# Side-chain replacements in a minibinder against the Satsuma dwarf virus peptidase

The target was the peptidase C3 domain of the Satsuma dwarf virus RNA1 polyprotein. Its binding site consisted mostly of strands and loops, which a 64-residue minibinder met with two helices and an extended tail.

Target sequence: GAEIPEALEALRKSQVVLMGTGRKGEPVMCSALPITSHSVLCTTHEIEAFDPNQNMSLIVNNSIYSFVLIPGAIMYKRYDQPNLVDKVHELVRVDLPKNKGFSLNARAQFSEDFYDNGTAMKCWVVPNKNPAVADIMRKVDCEKSSQIIDIFASELSRSSGCEPVRQTQRFIYADGPALNGHCGRLLCANLAGHWRVIGMCAGEGKNRAGVTKALYADIPHEF

Starting binder: MTPLFKRFLQLFKELKEAAANGEDEKTQKITFEAWVVFNQIFEQNPYEGDDKKKEDGFDFRLFL

Backbone model:
């Protein structure tokens, strides 16, 4: 059968886990993608489950590091369209402390030259760090949607300390399944001979034809 | 505090100890168990956002 590309296996292995506490004292875990030696990309709705004033733990392979995030470490990305200036992307950068003895293996490469015309293409699913829900590295058909979807975001007020910020996100539709536990899995494409991360799974939904698809938040231009 | 929550906190304590002692296989097993318990906790309290229907005719669910 088809061999798994080494770059994608390395990408899969480079992922990390955030563990922490929610504002009601509940446990929270999140699979995250290193993007620099001391920062990660993850879904906004998952990071917002954490109380940022409580201790957080980072699991890198078999090592664990504990810290409290510094103010401003959670760096939301605003949509650049004028009618969406109060909205945030479903993907967020989280800066991690530099003095705790870790340096992340940031292998992800991103590209602004991914198809924006909605053309269907073959991509690869790269599983996240949650081993308790079945997943495999595999090829899927995908296409980028021009839709911007309002996600009700009453929970965002917890992290900002102000009025709720509505989330919007353009999604890449991909063949399923996607289940609870799959957030943070990656969608990758080979673009001009280079493997690029083009999306991160956030959920599922029906496309305009009524077909249930996995939804991958696309990568904003400026990470 | 619920039984699942108490179990998660005990797993987290054991995880830190195993990692500090360099017990790689034990660390991996406890991490797996922690994810299982967390997924069970989440199933009781899914993220908000999948209760909303948008007027554009698009239904979606956010995941763990």

All structures and outcomes here were computed rather than measured, by predicting each complex and assessing its interface. Each mutant was built on and compared with the reference, meaning the best design so far.

## F5H/T27Q/A34V/N39S

F5H/T27Q/A34V/N39S scored far below the starting design. Binder F5 had rested against target G25, E26 and P27, T27 against target N62, and A34 against target M29, while N39 made only glancing contact. The mutant could not be placed reliably, leaving the cause unresolved.

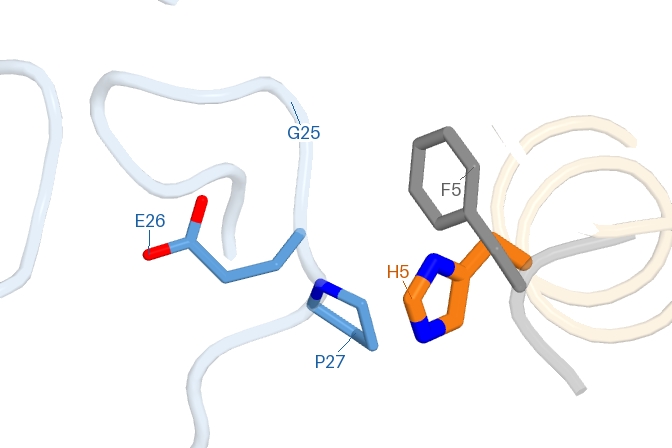
F5H beside target G25, E26 and P27, with the old side chain gray, the new one orange and target residues blue. The close-ups each come from a single predicted structure, whose polar contacts are dashed; the description keeps to bonds found in a majority of the models.

## L15I/F60Y/L62F/F63H

L15I/F60Y/L62F/F63H ranked far worse. Binder L15 had touched target M19 and I64, while the three tail residues covered target H45, I149, I151 and the loop around L179. Without a trustworthy pose, no single replacement could be blamed.

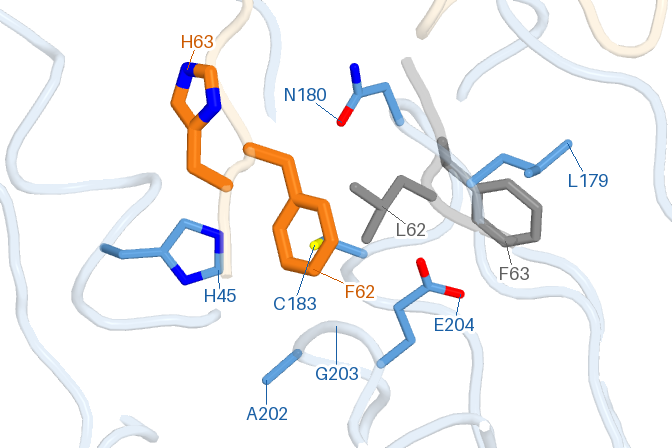
L62F and F63H near target H45, L179 and A202, with the old binder laid onto the new pose.

## L9F

L9F was predicted to stabilize the complex greatly and became the reference. The leucine, in the first helix, had no steady partner, whereas phenylalanine reached target T21 and P27. The larger ring probably bridged a gap. Binder Q28 also gained a hydrogen bond to target N62.

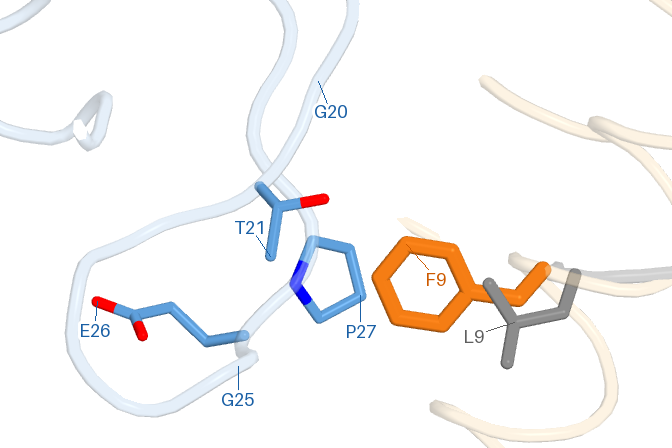
L9F beside target T21, E26 and P27.

## F42Q

With F42Q the modelled interaction got stronger, and the replacement was kept. Phenylalanine in the second helix had leaned on target N180, which glutamine only grazed. A polar side chain may suit that polar neighbour better, but contacts elsewhere were both gained and lost, so the reason was unclear.

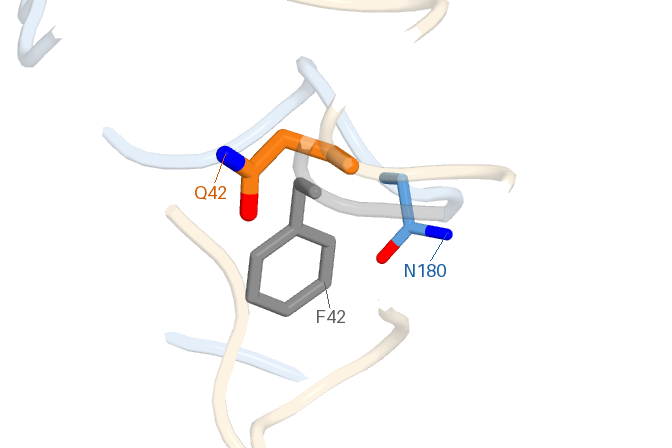
F42Q beside target N180.

## Q28N

Q28N was predicted to be harmless, but offered no gain and was dropped. The shorter amide still hydrogen-bonded to target N62, suggesting that glutamine's additional packing there mattered little.

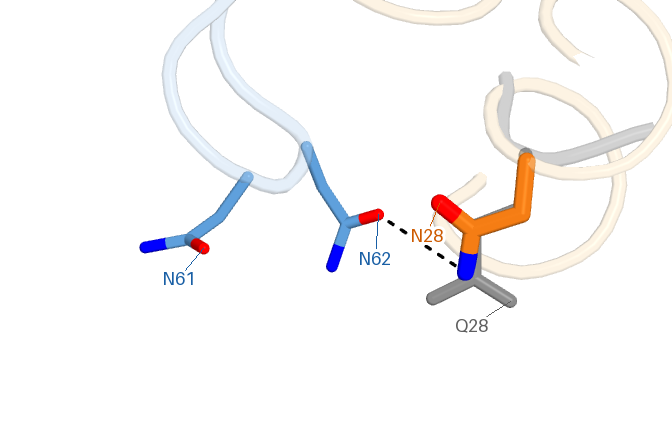
Q28N beside target N61 and N62.

## L15W/F38Y/N39I/K53L

L15W/F38Y/N39I/K53L scored far below the reference. Binder L15 and F38 had covered the nonpolar patch around target M19 and M29, N39 had hydrogen-bonded to target N130, and K53 had brushed target F152. Crowding of the patch was plausible, but the pose was too uncertain to tell.

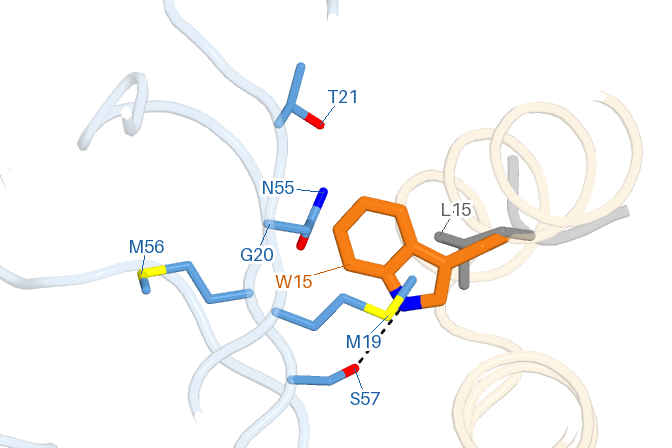
L15W near target M19 and S57, with the old binder laid onto the new pose.

## F60Y

F60Y ranked about level with the reference and was not kept. Tyrosine retained target I149, traded I151 for L215 and hydrogen-bonded to the target D150 backbone, while binder N39 lost contacts. This tail position apparently tolerated a hydroxyl without needing one.

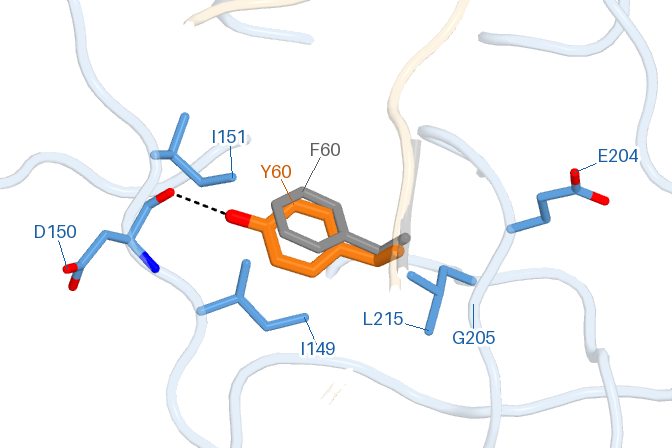
F60Y among target I149, D150, I151 and L215.

## F12I

F12I left the modelled interaction essentially unchanged and was set aside. Phenylalanine had spanned target M19, G20 and S57, whereas isoleucine reached only M19. New contacts along the first helix, such as binder L15 with target I59, may have compensated.

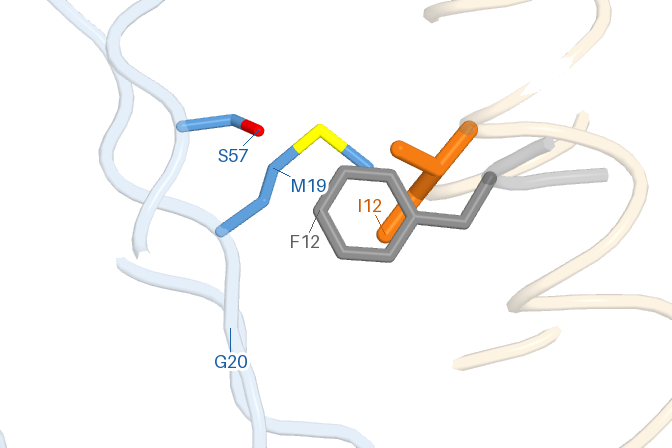
F12I beside target M19, G20 and S57.

## F32W/W35T/F38V/F60I

F32W/W35T/F38V/F60I was predicted to destabilize the complex severely. Binder W35 had nestled among target V17, M29, C30 and the K129 to P131 loop, flanked by binder F32 and F38. Shrinking W35, F38 and the tail's F60 probably removed much buried surface, though no dependable pose emerged.

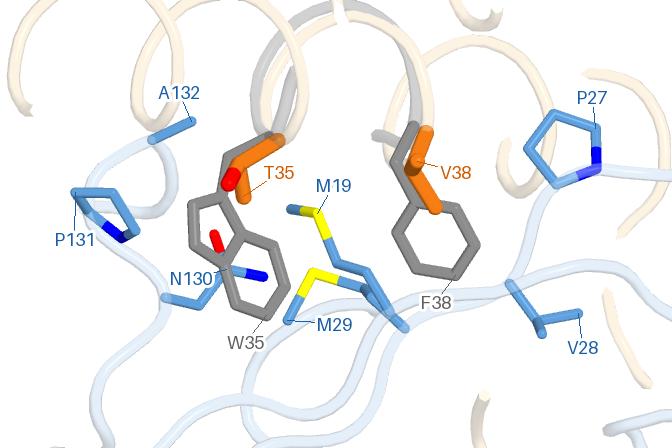
W35T and F38V near target P27, M29 and P131.

## F12Y/G49I/D50H/L62F

F12Y/G49I/D50H/L62F scored above the reference and replaced it. Binder Y12 preserved the ring's packing and added hydrogen bonds to target S57 and the M19 backbone. In the binder's first strand, I49 reached target H45 and A153, where glycine had offered no side chain, while H50 only skimmed target F152.

Binder F62 kept leucine's contacts with target H45, I151 and A202 and added E90 and F171. Fuller packing and the new bonds probably helped, but their shares could not be separated. L62F had also appeared in a much poorer mutant, so its company evidently mattered.

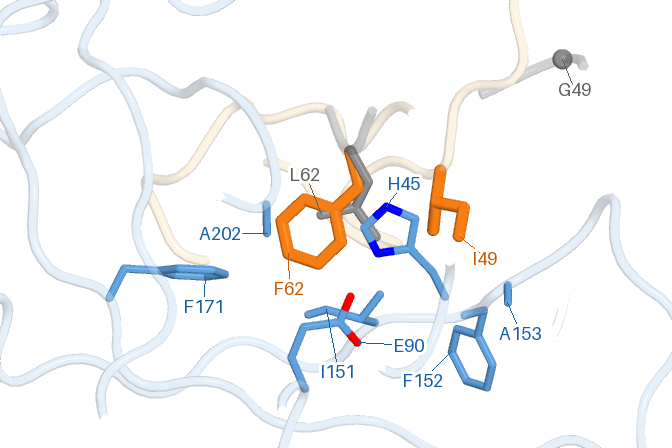
L62F and G49I among target H45, E90, I151, A153 and F171.

## V36I

V36I scored about the same and was not carried forward. Valine had sat against target A132, which the larger isoleucine scarcely touched, so the extra carbon seemed to add no useful packing.

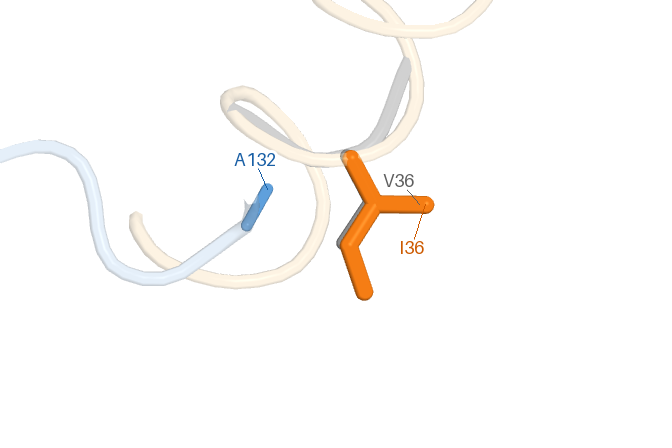
V36I beside target A132.

## T31L/D51L/K53D/F58E

T31L/D51L/K53D/F58E was predicted to be helpful and became the reference. Binder L31 turned threonine's light touch on target I59 into packing. Binder D51 had lain near the like-charged target D150, whereas leucine settled against target I151, F152 and A153. Binder D53 newly met target I149, and position 58 stayed marginal beside target K206. Matching leucines to nonpolar surfaces was a plausible explanation, although neither was tested alone.

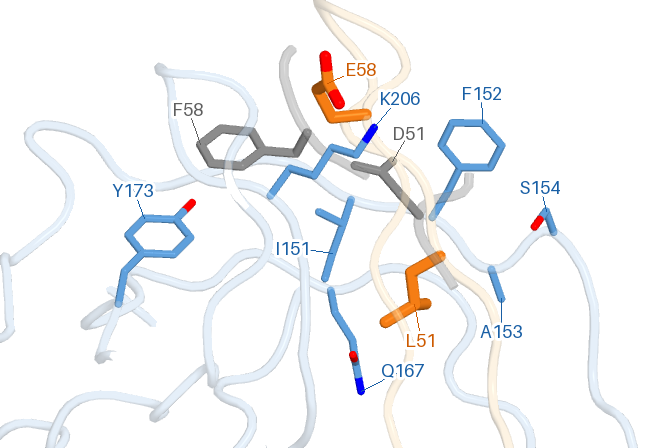
D51L and F58E with target I151, F152, A153 and K206.

## N45D/H50N/K52D/F63H

The modelled interaction got weaker with N45D/H50N/K52D/F63H. Binder positions 45, 50 and 52 lost all steady contact, including backbone hydrogen bonds to target R158, S154, E155 and F152. Binder H63 kept phenylalanine's contacts and added hydrogen bonds to target A178 and N180. This pointed more toward lost strand pairing than toward the histidine.

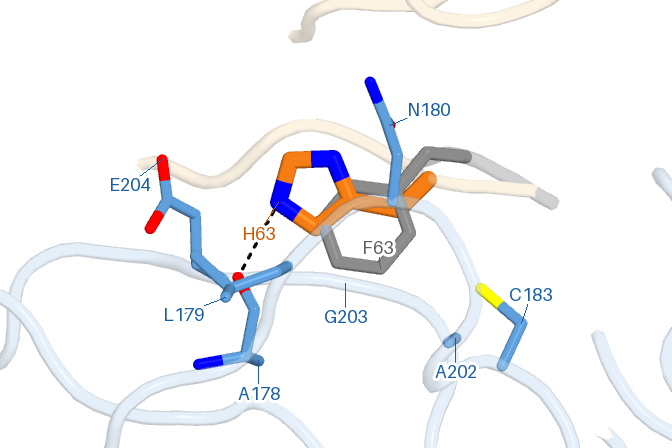
F63H among target A178, L179, N180 and A202.

## F9D/F32I/W35T/K52V

F9D/F32I/W35T/K52V was predicted to be very harmful. Binder D9 lost the ring's contact with target P27, and T35 no longer reached target V17, C30, K129 or N130. Binder I32 still touched target P131, and V52 still paired with the target F152 backbone, making the lost rings at 9 and 35 the likelier causes.

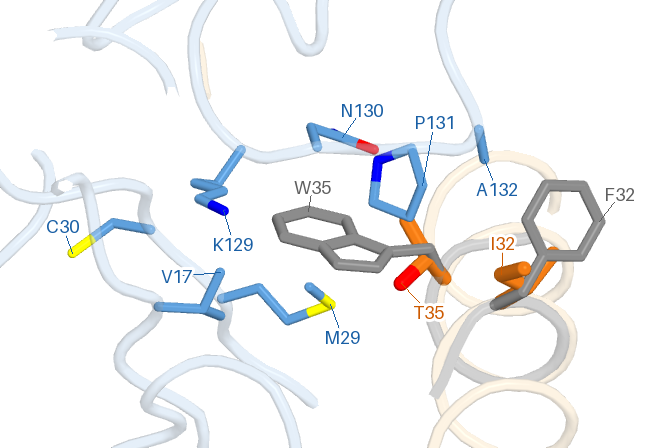
W35T and F32I near target V17, M29, C30 and P131.

## The final design and what the predictions favor

The best design carried L9F/F12Y/T31L/F42Q/G49I/D50H/D51L/K53D/F58E/L62F. It ranked far better than the start, and its interface was predicted with confidence.

Final binder: MTPLFKRFFQLYKELKEAAANGEDEKTQKILFEAWVVFNQIQEQNPYEIHLKDKEDGEDFRFFL

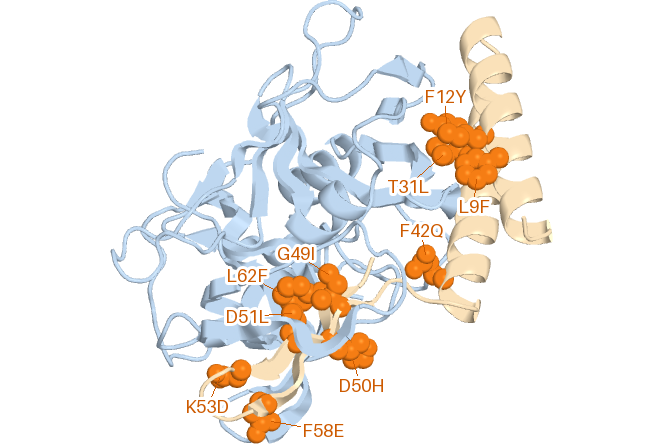
The final complex, with the target pale blue, the binder pale orange and side chains that differ from the start as orange spheres.

On the binder's helices, the predictions favored large nonpolar side chains over target M19, P27 and M29, supplied by F5, F8, F9, L15, W35 and F38. Of these, only F9 was tested alone. Binder position 12 accepted isoleucine or a ring, with tyrosine adding hydrogen bonds. Leucine at 31 fitted against target I59, either amide served at 28, and glutamine outranked phenylalanine at 42.

In the tail, they favored backbone pairing along target D150 to S157 and at target A202 and E204, supported by nonpolar binder I49, L51, F60, F62 and F63. They argued against shrinking the binder's rings at 9, 35 and 38 or loosening its strand around 50 to 52, although those warnings came from mutants with several replacements at once.